Designing a minibinder against a GNAT family N-acetyltransferase

This site on a GNAT family N-acetyltransferase from Actinomycetes posed a mixed chemical problem. A glycine-rich loop, nonpolar side chains and charged groups lay close together, so a binder had to cover greasy surface without leaving buried polar groups unpaired.

Target sequence: MPQQTTELRTASFADLNARTLHDLLKLRIDVFVVEQNCPYPELDGRDVEPGTRHVWLTDGGAPLAYLRILADPDGVARIGRVVVAPAARGGGHAGRLMTAALEVVGNRQCVLDAQSHLVAFYTRHGFTVSGPEYVEDGIPHTPMRREAIDG

Starting minibinder, 94 residues: MSLEEKLYEVVKNPKSLDEAVENMASEVFEHLRENRMDLDDKLRQRLKKVLYEFYGAYMPKLRPELTKDEFIEEFSRRLFNLVEEMFLSLSPNQ

Modelled complex:
């Protein structure tokens, strides 16, 4: 199996240059809208919030994997838009990305709405189920939470 | 028998690419069902497509005498990463 040299990047909206922002949004839209054949307004206005952090992996070219961390009320971090580029799948990038994201989250409580068949993935990163399952767009989702860490 | 061991048995002596993929898919679907994840037909076909692409891309690179331990350490881990990362593509986790 080939070993890839990948680098973690993180930035606020204000620190992203236009090319990087384009490439990150292209990855999200190529997967969530095009690959999934699911037309919807993927740009929801939260990418530009001052508290939002963009986290991605790159090998010097286009991004391989991405997520965003939103600043929800009461100091809660929310992870969403977790994606791995189709050609990069299989390399363990999602796990590496999650580890890096939780370093950015720091001691804050962190929440996400996991697809229910991925609960085991998020449990390995310290999340626990925090609410009842629900269905969105035909896919069951389970709210999950990682408690704040007292330092 | 763990899922990894079942997958090894499926891939070590396949009669054809189609047989290997169908048998891998069957083991993965059963594992998911046992863990209360019942995929609809659309997701099942997408998983099969991913398994075809994965098997075709990686099996020619493996040694003909693939041992169980080498399979579990290298092949199974990459397959499970592939499946997890494919599932992440299904929803933006809003």
């Amino acid at each position: 199996m080939p070993q890839q040299t990948t680098e973690l990047r993180t930035a606020s909206f204000a620190d992203l240059n236009a090319r990087t922002l384009h490439d990150l949004l292209k990855l999200r839209i190529d997967v969530f809208v095009v690959e999934q054949n699911c037309p919807y307004p993927e740009l929801d206005g939260r990418d530009v919030e001052p508290g939002t952090r963009h986290v991605w992996l790159t090998d010097g070219g286009a991004p391989l994997a991405y997520l965003r961390i939103l600043a929800d009320p009461d100091g809660v971090a929310r992870i969403g838009r977790v994606v791995v580029a189709p050609a990069a799948r299989g390399g363990g990038h999602a796990g590496r990305l999650m580890t890096a994201a939780l370093e950015v989250v720091g001691n804050r409580q962190c929440v996400l709405d996991a697809q229910s068949h991925l609960v085991a993935f998020y449990t390995r990163h310290g999340f626990t189920v925090s609410g009842p399952e629900y269905v969105e767009d035909g896919i069951p989702h389970t709210p999950m939470r990682r408690e704040a860490i007292d330092g | 028998m763990s899922l990894e061991e079942k997958l090894y048995e499926v891939v070590k002596n396949p009669k054809s690419l189609d047989e290997a993929v169908e048998n891998m898919a069957s083991e993965v679907f059963e594992h998911l069902r046992e863990n209360r994840m019942d995929l609809d037909d659309k997701l099942r076909q997408r998983l099969k497509k991913v398994l075809y692409e994965f098997y075709g891309a990686y099996m020619p690179k493996l040694r003909p005498e693939l041992t169980k331990d080498e399979f579990i350490e290298e092949f199974s881990r990459r397959l499970f990463n592939l499946v997890e990362e494919m599932f992440l593509s299904l929803s933006p986790n809003q």

All structures and binding effects described here were computed, not measured.

The starting binder met the target mainly through its fourth helix and the tail after it. A script chose the swaps, and each mutant was made from the best design so far. Swaps were carried forward only when the mutant improved on that design.

With Y58R, R78A and S89T, the predicted association with the target deteriorated. Binder Y58, in helix 3, had made no lasting contact, and R78, in helix 4, had only grazed target G90. S89, also in helix 4, had hydrogen-bonded to target Q36 through both backbone and side chain. The mutant could not be placed reliably. Threonine's extra methyl may have crowded that spot, but the three swaps were not separated.

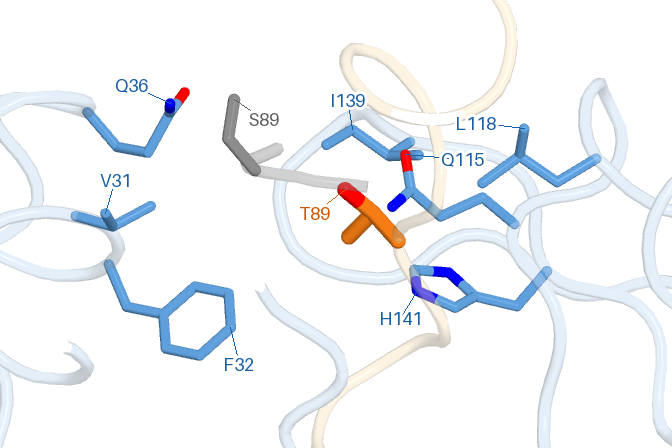
S89T overlaid on the earlier pose near target F32, Q36 and Q115, with the old side chain gray, the new one orange and target residues blue. In every panel, a dashed line is a polar contact in that particular model; a bond that most other predictions lack is treated as absent in the text.

Under S89Q alone, the computed affinity moved downward, and no dependable pose emerged. Glutamine can hydrogen-bond, but it holds its polar group much farther from the helix. Pairing with target Q36 probably called for serine's short reach.

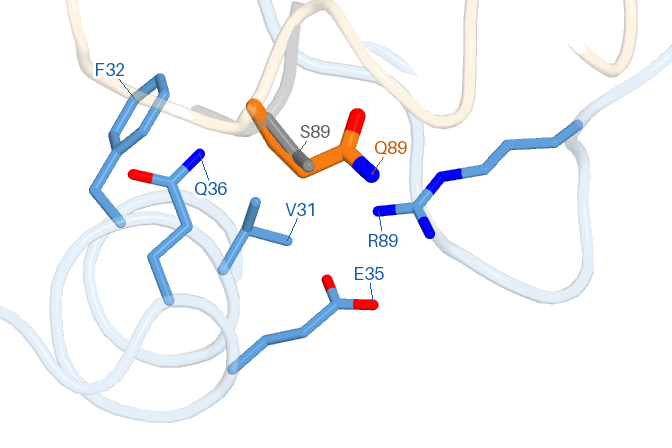
S89Q with target V31, F32, E35, Q36 and R89.

The mutant carrying E85L, L88F and S91A was predicted to perform far worse than the best design so far. In helix 4, binder E85 had hydrogen-bonded to the backbone of target G90, G92, H93 and A94, while L88 had rested against target V82 and L118. In the tail, S91 had bonded to target H141. The new arrangement was uncertain. Leucine cannot accept bonds from backbone amides as a carboxylate can, a likely cost, though the other swaps may have contributed.

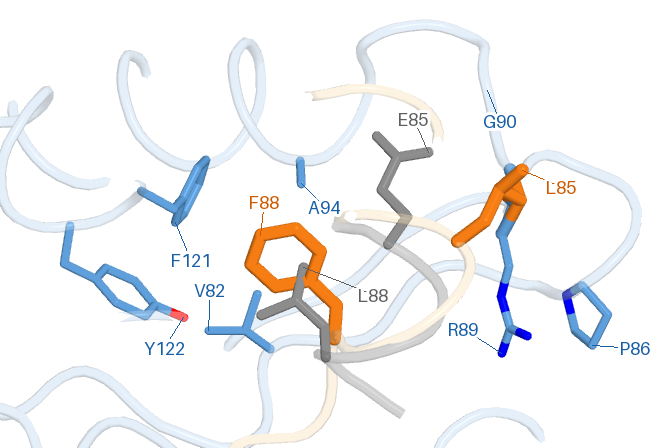
E85L and L88F with target V82, R89, G90, A94 and F121.

With R78Q and S89W, the modelled association deteriorated sharply, and the binder found no convincing position. Binder R78 had little contact to lose, so suspicion fell on the bulky indole replacing the serine that had bonded to target Q36.

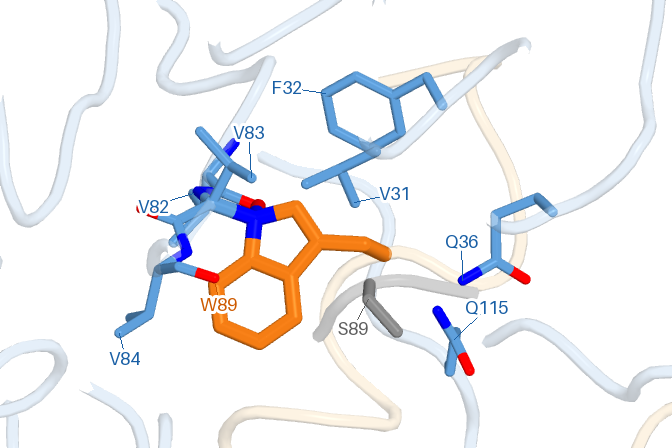
S89W with target V31, F32, Q36 and V82.

Under S89F, N93D and Q94W, the predicted affinity fell steeply. In the binder's tail, N93 had hydrogen-bonded to target Y122, and Q94 had made only glancing contacts. Phenylalanine removed the hydroxyl at position 89, but without a trustworthy pose the damage could not be apportioned.

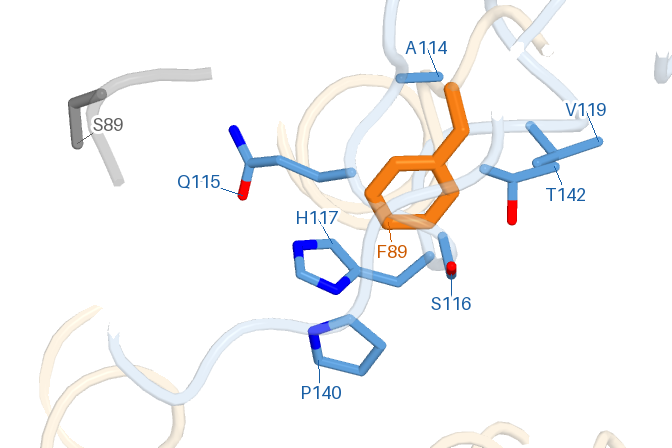
S89F overlaid on the earlier pose, with target Q115, S116, H117 and P140.

The L32F, R36H and L88M mutant was predicted to outperform the best design so far. Binder M88 kept leucine's contacts with target V82 and L118 and also reached A94 and F121, suggesting that a longer, flexible chain fitted this nonpolar pocket. In helix 2, binder F32 gained a contact with target H117, while loop position 36 still had no steady partner. Either new contact could explain the gain, and all three swaps were kept.

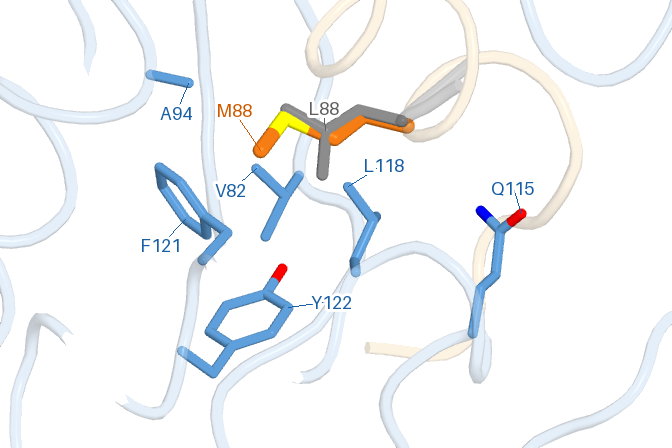
L88M with target V82, A94, L118 and F121.

With M24A, L82F and F87M, the computed association weakened. In helix 4, binder position 82 kept target R89 but lost G90, and position 87 kept target Q115 and L118 but lost H117. Binder R46 also lost its hydrogen bond to target Q36. Position 24, in helix 2, had no steady target contact either way, although shortening it could have loosened the binder's own fold.

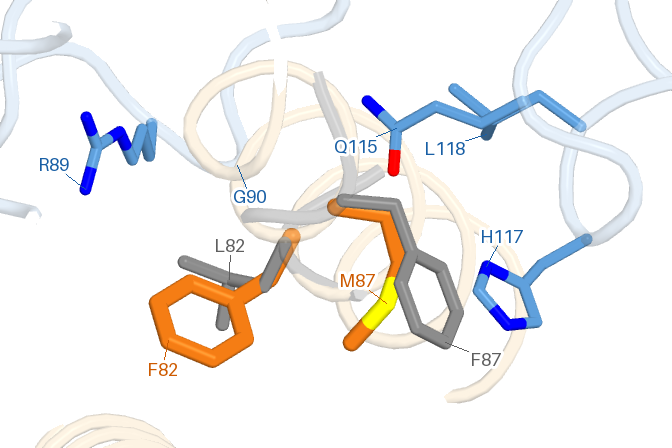
F87M and L82F with target R89, G90, Q115, H117 and L118.

Under M88T alone, the modelled affinity dropped a long way, and no reliable pose remained. Threonine is short, branched and polar. It probably could not fill the pocket by target V82 and L118 that both leucine and methionine had occupied.

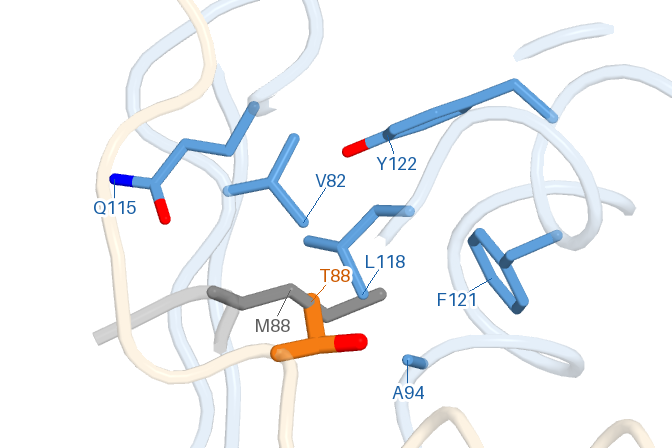
M88T with target V82, A94, L118 and F121.

The M37F and M86W mutant performed better in the prediction than the best design so far. In the loop after helix 2, binder F37 retained target H117 and added P140, plausibly because a flat ring sits well against histidine and proline. Position 86, in helix 4, only brushed target R89 before and after. Binder R46 lost its salt bridge with target E35 but also escaped the like charge of target R89. Both swaps went forward, their separate effects unknown.

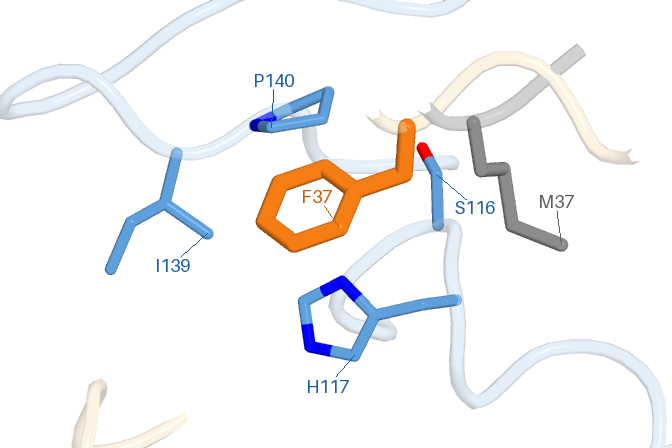
M37F with target S116, H117, I139 and P140.

With F87W, S89G and N93D, the predicted association became much poorer. Binder W87 made the same contacts as phenylalanine. G89 kept the backbone bond to target Q36 but lost the side-chain bond, and glycine tends to destabilize helices. D93, like the asparagine before it, lay loosely by target D113, now bringing like charges near each other. Binder R78 and N81 also lost interactions with target G90. No one swap could be singled out.

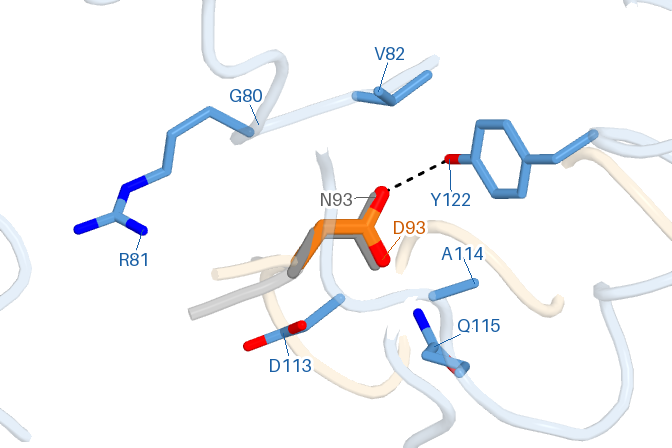
N93D with target G80, R81, D113 and Q115.

Under E85N, S89Y and Q94T, the expected affinity moved far downward, leaving no credible pose. Asparagine is shorter than glutamate and uncharged, so it probably served the backbone of the target's glycine-rich loop poorly. Tyrosine again put a large ring at binder position 89, while Q94 had offered only faint contacts.

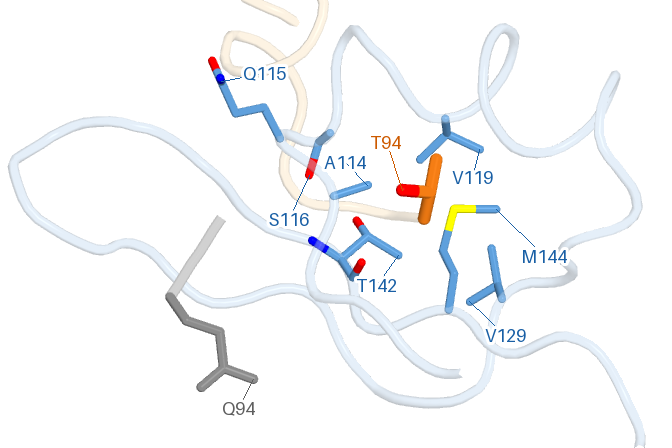
Q94T overlaid on the earlier pose, with target A114, Q115, V119 and T142.

The L82T, E85N and P92A mutant was computed to perform far worse than the best design so far. Binder L82 had leaned on target R89. In the tail, P92 had nestled against target F32, Y40 and R81, with a backbone-to-backbone bond to R81. The mutant's placement was unresolved. Losing the carboxylate at position 85 was again a plausible cause, as was losing proline's rigid ring.

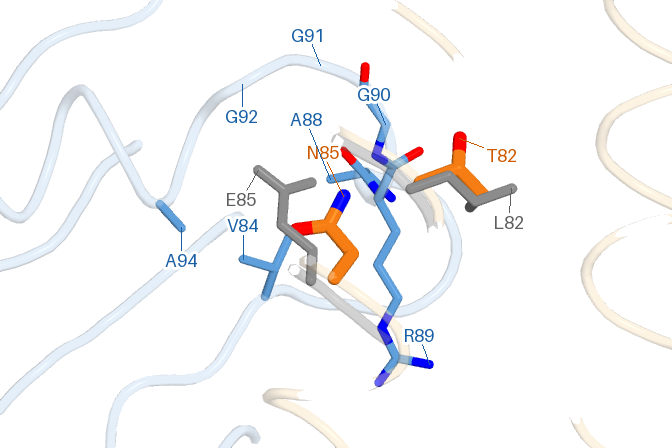
E85N and L82T overlaid on the earlier pose, with target V84, R89, G90, G92 and A94.

With L82F alone, the modelled association improved, and the swap was kept. Phenylalanine lay against target R89 as leucine had, and binder F37 picked up target S116. An aromatic face may suit arginine's flat, charged group better than an aliphatic chain does. The earlier setback involving L82F therefore probably reflected its companion swaps or the different background.

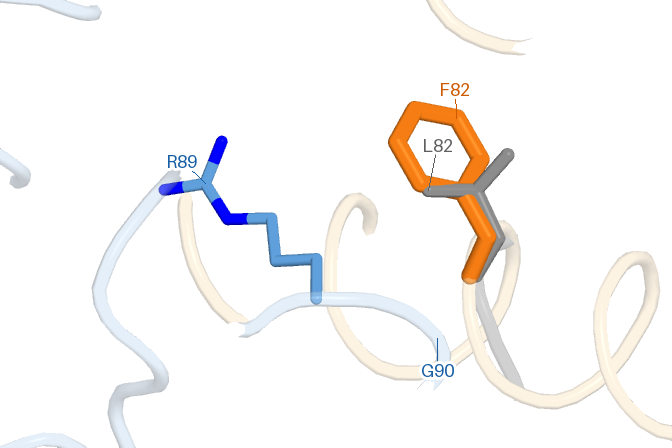
L82F with target R89 and G90.

Under F37Y, E84Q and Q94S, the predicted affinity hardly moved. Binder Y37 lost target P140, and Q84, in helix 4, traded a salt bridge with target R124 for a hydrogen bond. S94 left target V82 for hydrogen bonds with I79, D113 and Y122. Gains in the tail may have offset losses elsewhere, and the swaps were not kept.

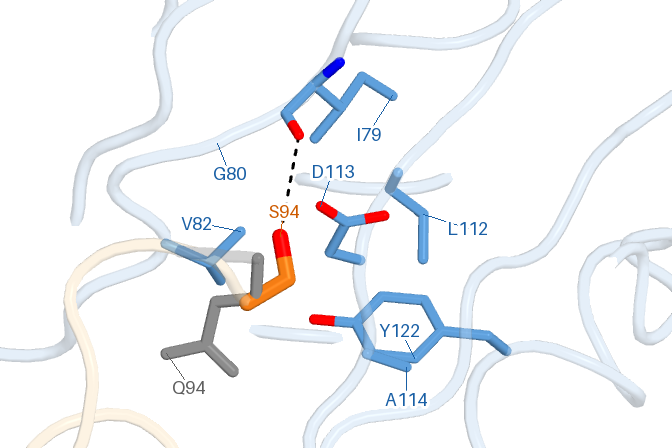
Q94S with target I79, V82, L112, D113 and Y122.

The Y8R, E65K and F87M mutant was predicted to perform better than the best design so far, and all three swaps were kept. Binder positions 8 and 65, in helices 1 and 3, made no steady target contact. M87 preserved the backbone bond to target Q115 and the packing against H117 and L118. In helix 2, binder H31 gained target H117 and binder N35 gained target S116, while F37 lost that serine and N81 lost its bond to target G90. Contacts at the swapped positions did not explain the gain.

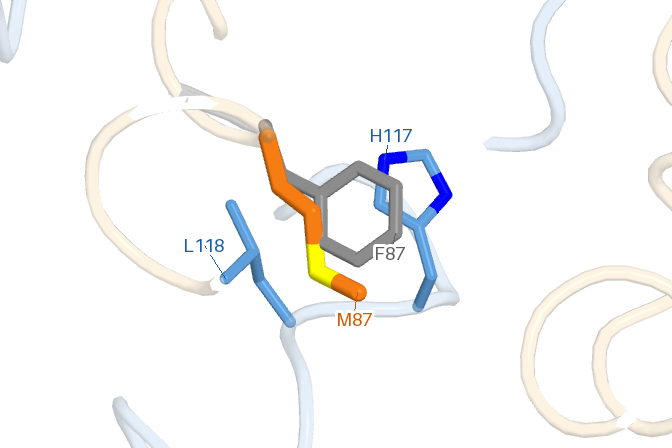
F87M with target H117 and L118.

That mutant was the best overall and was predicted to bind far better than the start. It carried Y8R, L32F, R36H, M37F, E65K, L82F, M86W, F87M and L88M.

Final sequence: MSLEEKLREVVKNPKSLDEAVENMASEVFEHFRENHFDLDDKLRQRLKKVLYEFYGAYMPKLRPKLTKDEFIEEFSRRLFNFVEEWMMSLSPNQ

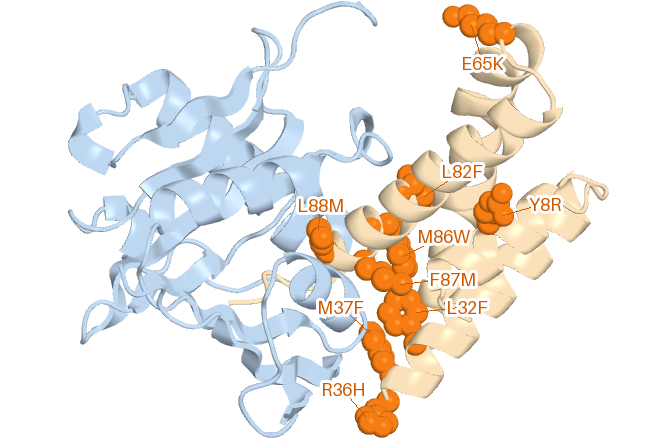
The whole final complex, with the target pale blue, the binder pale orange and side chains that differ from the start shown as orange spheres.

The predictions favored a binder anchored by helix 4, with glutamate at 85 to meet the backbone of the target's glycine-rich loop, a long nonpolar chain such as methionine at 88 for the pocket by target V82 and F121, and serine at 89 to pair with target Q36. Phenylalanine was preferred to leucine at 82, against target R89. Only positions 82, 88 and 89 were tested by single swaps. With less certainty, the predictions also favored aromatic rings at binder positions 32 and 37 around target H117 and proline at 92, and they accepted phenylalanine or methionine at 87. The changes they argued against were removing the carboxylate at 85, putting a short polar residue at 88, and enlarging, branching or removing the side chain at 89.